User: The target is a glutathione peroxidase from Euphyllophyta.

Target sequence: MASQSSQTSVYDFTVKDARGKDVDLSIYKGKVLLIVNVASECGLTDSNYTELSQLYEKYKDQGFEILAFPCNQFGAQEPGNNEQILEFACTRFKAEYPIFDKIDVNGDNASPLYKFLKSGNWGLYAGDIQWNFSKYLINKDGQVARRYYPTTSPLSLEISEINAEK

Starting minibinder sequence: QPPSPLFLELMRQFQAQSKDRAALRRIQDRVRRLHRENGGRDMSEEEFALLEVVYEDFMRQLRRQ

Here is the predicted structure of the unmutated complex.
Amino acid sequence: MASQSSQTSVYDFTVKDARGKDVDLSIYKGKVLLIVNVASECGLTDSNYTELSQLYEKYKDQGFEILAFPCNQFGAQEPGNNEQILEFACTRFKAEYPIFDKIDVNGDNASPLYKFLKSGNWGLYAGDIQWNFSKYLINKDGQVARRYYPTTSPLSLEISEINAEK
Amino acid sequence: QPPSPLFLELMRQFQAQSKDRAALRRIQDRVRRLHRENGGRDMSEEEFALLEVVYEDFMRQLRRQ
């Protein structure tokens, strides 16, 4: 049995989409990925969803993808089910990027993907996720390239720098 | 840049006191004093900004009750 520590990139993980169907993240190989935990009832919600849609429109045809994971662990600000979450994000903010099944990002039941993200090397922000809208920018090799605080604007993220690598 | 130990502790305090309006105010008063007196020495500007967001979120939730 392979240990959890043998995983080397985001492409080694499978997650659930909003309907509970398995999605192997290797389908995103070669893209720069923004992985973000989201919530519908946070003070940061409107600005982040608005800017995530703008960011996505700017870069989606340039090898960029946003992977959004609803999470209720920060202030209980994502109480809805997956259908309500998608309706909110898609109708209010025109979110066209994937929004996955609601998960935990901290604690014993944290998603294996998030356990990997939090264990990254490089002297970057380590340890638990701090709040809604924490952001991980993933390079084309499936490794964490940048970590950003929830208060960092999606439009300020360094997408073009990561796309230029290689 | 790892989060400061002080930031992590203040985040834990806000979460532990999330339903206590007076406690939230006392924690936030301390955060604002630290910012005024120390600038960015003890925490980054991003960490101070996030603590403000968290306080406002919990205060908003209490107003809905």

All structures and effects on binding here are computed predictions, not measurements.

What does the substitution F58Y do to the binder?

Advisor: Phe58, in the binder's third helix, rests against the target's Gly75 and Trp131. Tyrosine here is expected to enhance affinity, so this variant becomes the current lead. Tyr58 stays on Trp131 and leaves Gly75, while the binder's Asp57 gains packing against Trp131 and its Gln61 against Gly75. The benefit may come from these neighbours settling in, since the added hydroxyl shows no hydrogen bond to the target.

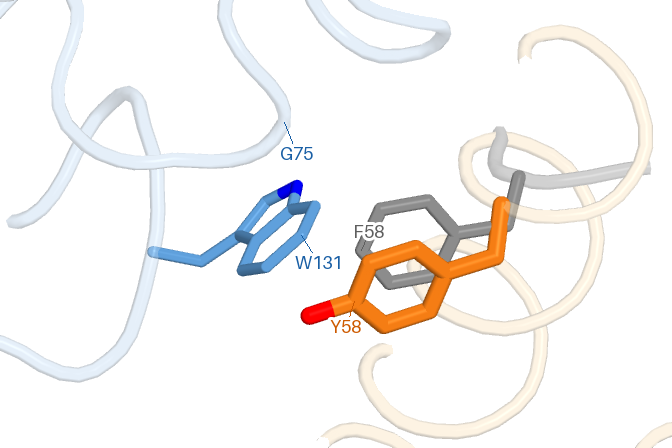
F58Y beside target Gly75 and Trp131, with the old side chain in gray, the new one in orange and target residues in blue. These views use one predicted model apiece and draw its polar contacts as dashes; only those that persist from model to model count as bonds in the text.

User: What about D57E, next door?

Advisor: Asp57 lies against the target's Cys42, Gln77 and Trp131, hydrogen bonding to the latter two and to the Gly43 backbone. The substitution is expected to reduce affinity sharply and is dropped. Glu57 keeps the bonds to Gly43 and Gln77 but loses the bond to Trp131 and the packing against Gln77. The charge is the same, so the extra methylene probably makes the side chain too long for this polar site.

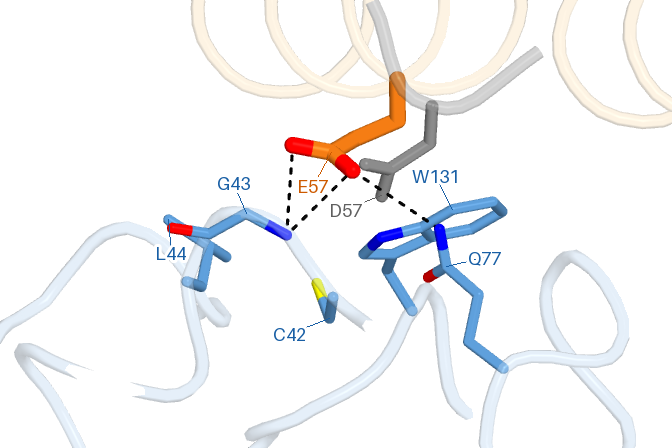
D57E among target Cys42, Gly43, Leu44, Gln77 and Trp131.

User: How does P3R fare?

Advisor: Pro3, in the binder's opening loop, only grazes the target's Tyr149. Arginine is expected to reduce affinity, and the current lead stands. Arg3 reaches the target's Tyr125, Gln130 and Tyr149, but also comes near its Arg147. Repulsion between the positive charges may outweigh the added contact, and losing proline's rigidity could also matter.

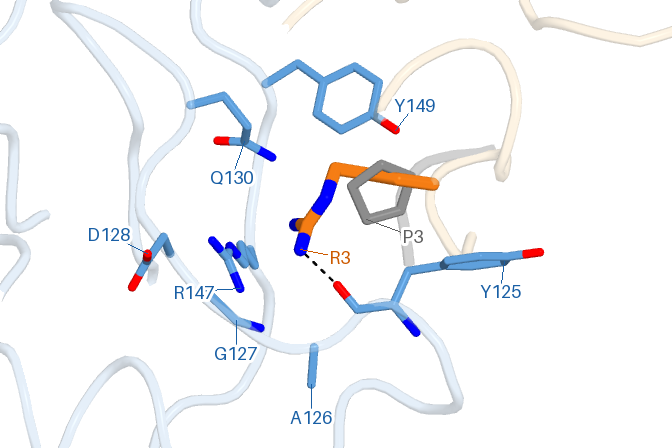
P3R with nearby target residues, including Tyr125, Gln130, Arg147 and Tyr149.

User: What happens with M11F?

Advisor: Met11, in the first helix, brushes the target's Gln130 and Trp131. A large reduction in affinity is expected, so methionine stays. Phe11 makes fuller contact with both residues, which does not explain the loss. Possibly a rigid ring is harder to accommodate here than a flexible chain.

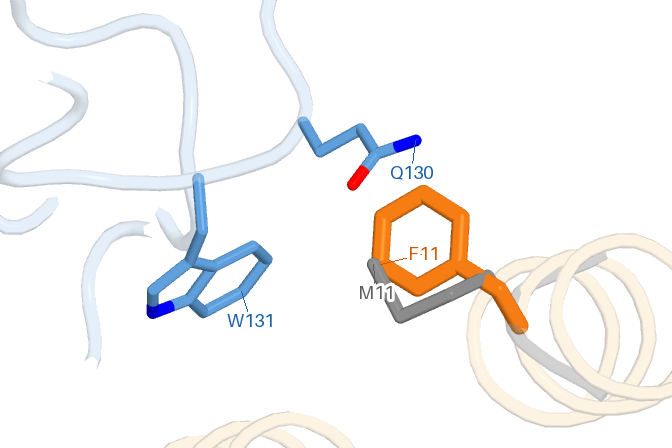
M11F next to target Gln130 and Trp131.

User: And E47Y?

Advisor: Glu47, in the third helix, leans on the target's Tyr149 and hydrogen bonds to it. This step is expected to reduce affinity greatly and is not kept. The variant cannot be placed reliably on the target, so its contacts are unknown. A reasonable inference is that a bulky phenol cannot stand in for the carboxylate as the partner of Tyr149.

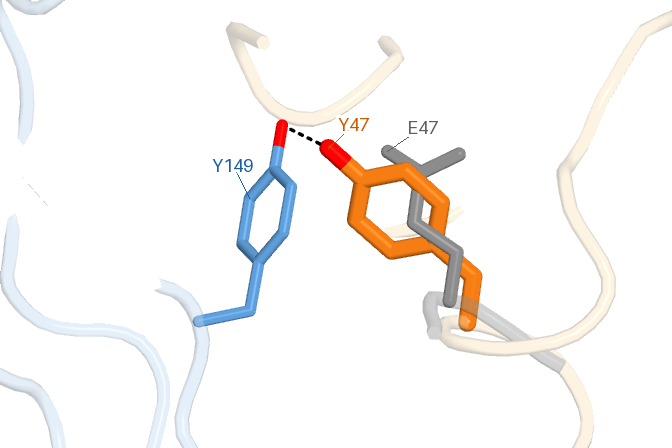
E47Y with target Tyr149.

User: What does L50F do?

Advisor: Leu50, a turn further along, nestles against the target's Trp131, Pro150 and Thr151. Phenylalanine is expected to reduce affinity severely, leaving the current lead in place. No dependable binding arrangement emerges. The patch probably fits leucine closely, with too little room for a larger, flat ring.

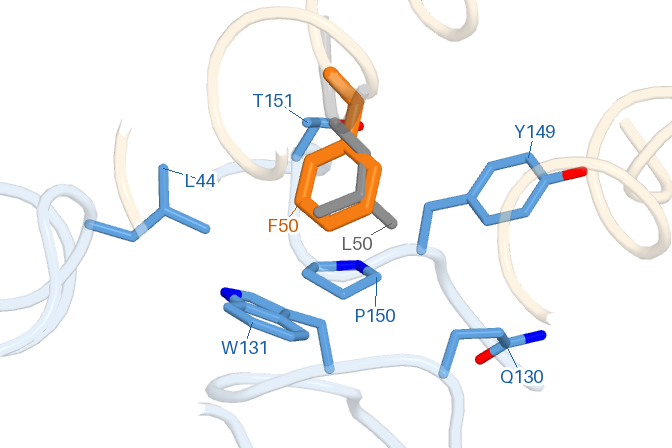
L50F with surrounding target residues, including Trp131, Pro150 and Thr151.

User: What about E46V and E56N together?

Advisor: Both sit in the third helix. Glu46 contacts the target's Tyr149 and makes a backbone hydrogen bond to its Thr151, while Glu56 has no lasting contact with the target. The pair is expected to enhance affinity, and both join the current lead. Val46 keeps the same interactions, Asn56 remains out of contact, and the binder's Gln61 loses its packing against target Gly75. The contacts do not account for the gain. Removing two negative charges may help, but neither substitution can be credited alone.

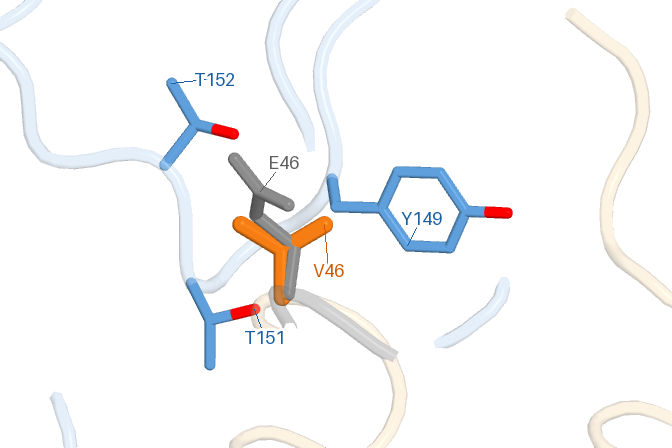
E46V near target Tyr149, Thr151 and Thr152.

User: How does D57L turn out?

Advisor: In the current lead, Asp57 hydrogen bonds to the target's Gly43 backbone and to Gln77, which it also rests against. Leucine is expected to reduce affinity by a wide margin, so aspartate remains. The variant's position on the target is uncertain. Leucine branches much as aspartate does, but its side chain cannot hydrogen bond, which likely leaves the target's polar groups without a partner.

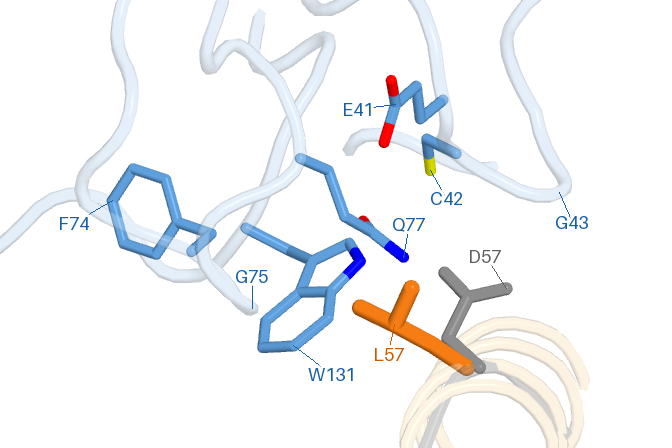
D57L laid onto the earlier design's pose, with target residues including Cys42, Gly43, Gln77 and Trp131.

User: And M43V?

Advisor: Met43 lies in the loop before the third helix and has no consistent contact with the target. Expected affinity is essentially unchanged, and the substitution is not adopted. Val43 does not engage the target either, which probably explains the tolerance.

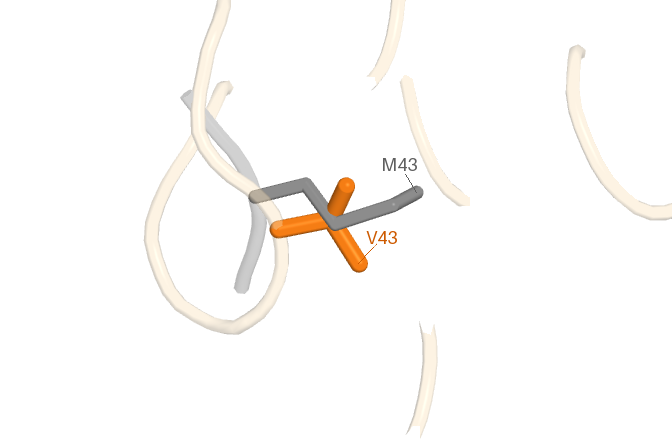
M43V, with no target residue close enough to be drawn.

User: What comes of F14L?

Advisor: Phe14, in the first helix, makes no sustained contact with the target. Leucine is expected to enhance affinity and is carried forward in the current lead. Leu14 also stays off the target, so direct contacts offer no explanation. A smaller hydrophobic side chain might change how the binder's own helices fit together.

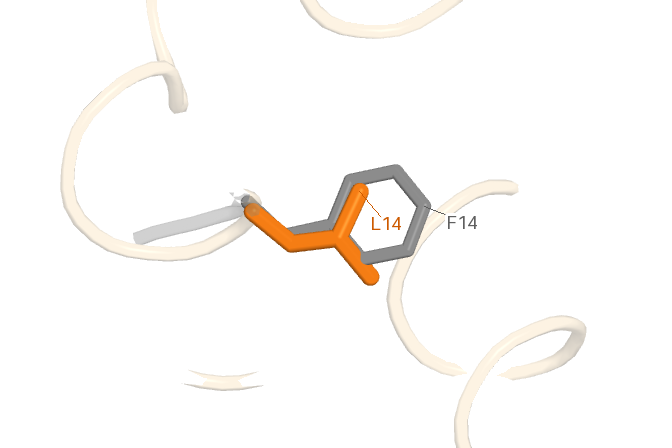
F14L, with no target residue near enough to show.

User: What about F7I combined with V54T?

Advisor: Phe7, in the first helix, lies against the target's Gln130 and Tyr149, and Val54, in the third, against its Trp131. Together the substitutions are expected to reduce affinity strongly, and neither is kept. Ile7 no longer holds the target, while Thr54 still meets Trp131. The binder's Met11 gains contact with Trp131, and its Leu50 loses target Thr151. Losing the ring's reach could be the cause, as could putting a hydroxyl into a nonpolar contact, and this step cannot separate the two.

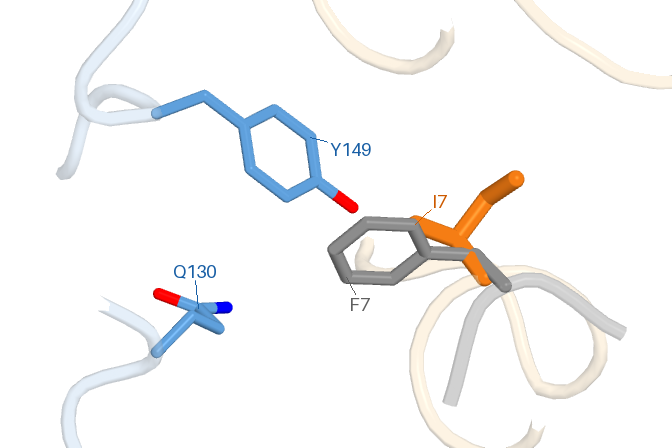
F7I beside target Gln130 and Tyr149.

User: What does L50F do in the current lead?

Advisor: Leu50 still sits against the target's Trp131, Pro150 and Thr151. Once again a steep reduction in affinity is expected, and leucine stays. The variant again has no reliable placement, which suggests that the difficulty is local fit, unrelieved by the substitutions gained in between.

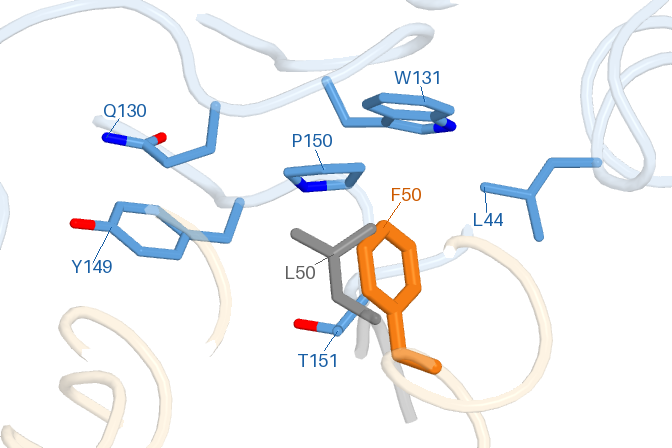
L50F amid target Leu44, Gln130, Trp131, Tyr149, Pro150 and Thr151.

User: How about P2S?

Advisor: Pro2, in the opening loop, skims the target's Tyr125 and Tyr149. Serine is expected to leave affinity about the same, so the current lead is retained. Ser2 touches the same residues just as lightly, suggesting that this position contributes little.

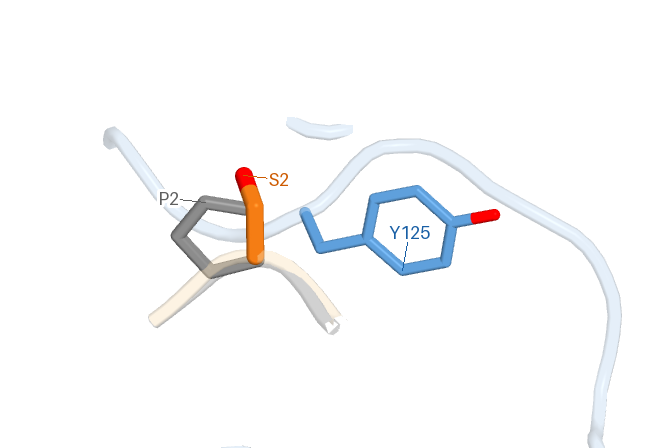
P2S near target Tyr125.

User: What happens with P3I and Y58W together?

Advisor: Pro3 now rests on the target's Tyr125, and Tyr58 on its Trp131. This pair is expected to reduce affinity greatly and is set aside. Ile3 keeps the contact with Tyr125, and Trp58 touches target Gly75 as well as Trp131, so lost contacts are not the explanation. The indole may be too bulky, or the loop may need proline's stiffness, but neither substitution is isolated here.

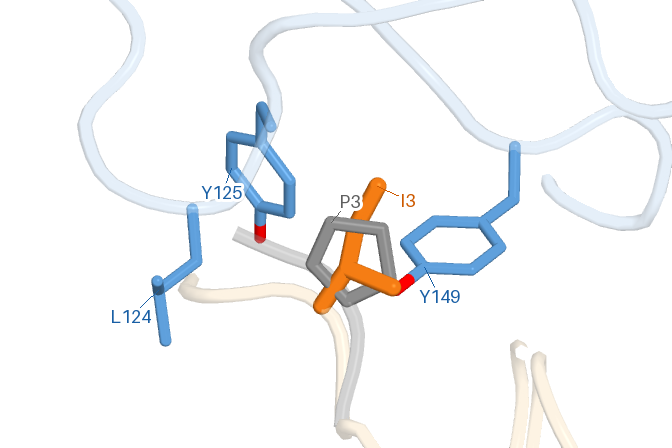
P3I with target Leu124, Tyr125 and Tyr149.

User: And V46E with E47D?

Advisor: Val46 contacts the target's Tyr149 and Thr151, with a backbone hydrogen bond to the latter, and Glu47 both touches and hydrogen bonds to Tyr149. Reduced affinity is expected, so the current lead holds. Glu46 keeps Tyr149 but loses both interactions with Thr151. Asp47 retains the hydrogen bond without the packing, and the binder's Phe7 also slips off Tyr149. This patch seems to loosen as a whole. Glu46 makes the Thr151 bond in an earlier design, so the shorter Asp47 may share the responsibility.

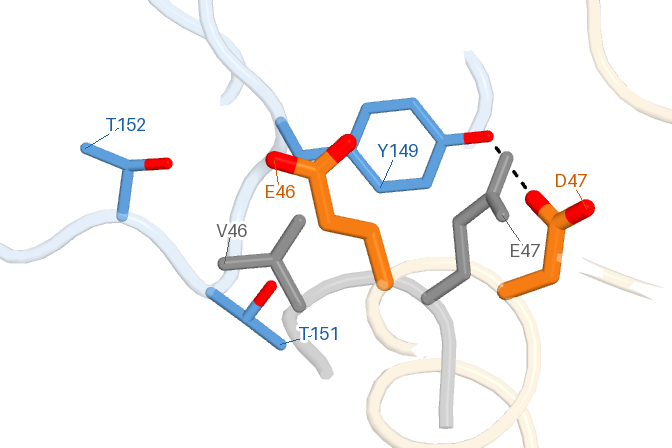
V46E and E47D beside target Tyr149, Thr151 and Thr152.

User: What does Y58F do?

Advisor: Tyr58 lies against the target's Trp131. Restoring phenylalanine is expected to make little difference to affinity, and the current lead keeps tyrosine. Phe58 holds the same contact, and the binder's Gln15 gains one with Trp131. The hydroxyl thus appears dispensable here, and its earlier predicted benefit may depend on the rest of the sequence.

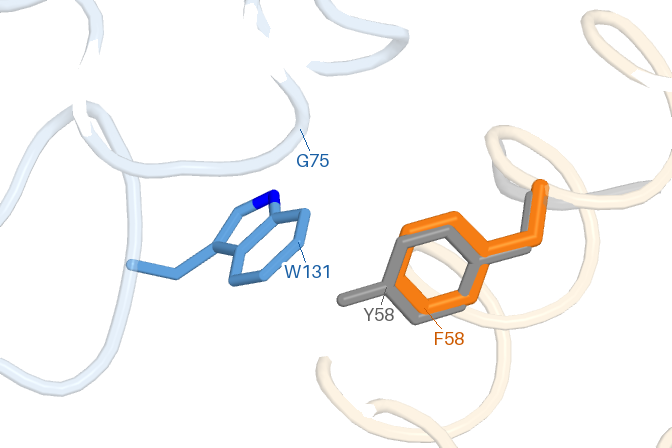
Y58F with target Gly75 and Trp131.

User: Which design is best overall?

Advisor: It is the current lead, carrying F14L, E46V, E56N and F58Y. Together these are expected to enhance affinity greatly over the starting design, and the interface is predicted with confidence.

Final sequence: QPPSPLFLELMRQLQAQSKDRAALRRIQDRVRRLHRENGGRDMSEVEFALLEVVYNDYMRQLRRQ

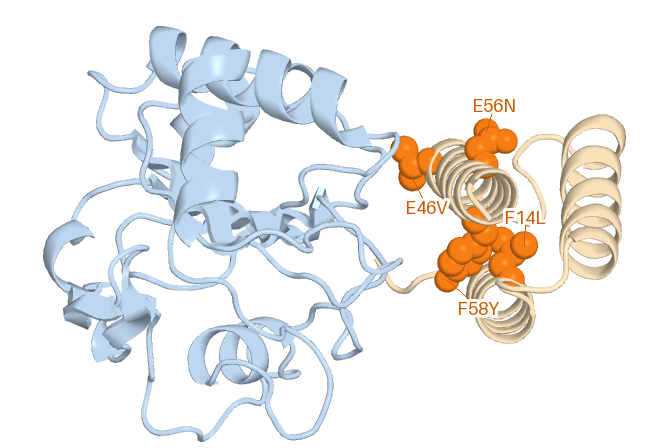
The whole final complex, with the target in pale blue, the binder in pale orange and side chains that differ from the start as orange spheres.

User: What does this target want from a binder?

Advisor: The predictions favor an interface carried mainly by the binder's third helix. In its nonpolar middle, Leu50, Val54 and Tyr58 gather around the target's Trp131, and Val53 meets target Leu44. Leucine is preferred to phenylalanine at position 50, while either tyrosine or phenylalanine serves at 58.

On one side, position 57 calls for a short carboxylate, with aspartate hydrogen bonding to the target's Gly43 backbone and Gln77. The binder's Arg60 and Gln61 bond to the backbones of target Glu41 and Gly75, respectively, though no step varies them. On the other side, the predictions favor glutamate at 47 for the target's Tyr149, supported by the binder's Phe7 and Val46. Val46 and Ala49 also cover target Thr151, and Pro3 rests on target Tyr125. Away from the interface, leucine is favored over phenylalanine at 14, and Asn56 has support only in company with Val46.

The predictions argue against a longer or nonpolar residue at 57, aromatic rings at 11, 47 or 50, and a positive charge at 3, near the target's Arg147. They also disfavor F7I with V54T, P3I with Y58W, and V46E with E47D, each judged only as a pair. Overall, they favor side chains matched to each site in length and shape over larger ones that simply touch more of the target.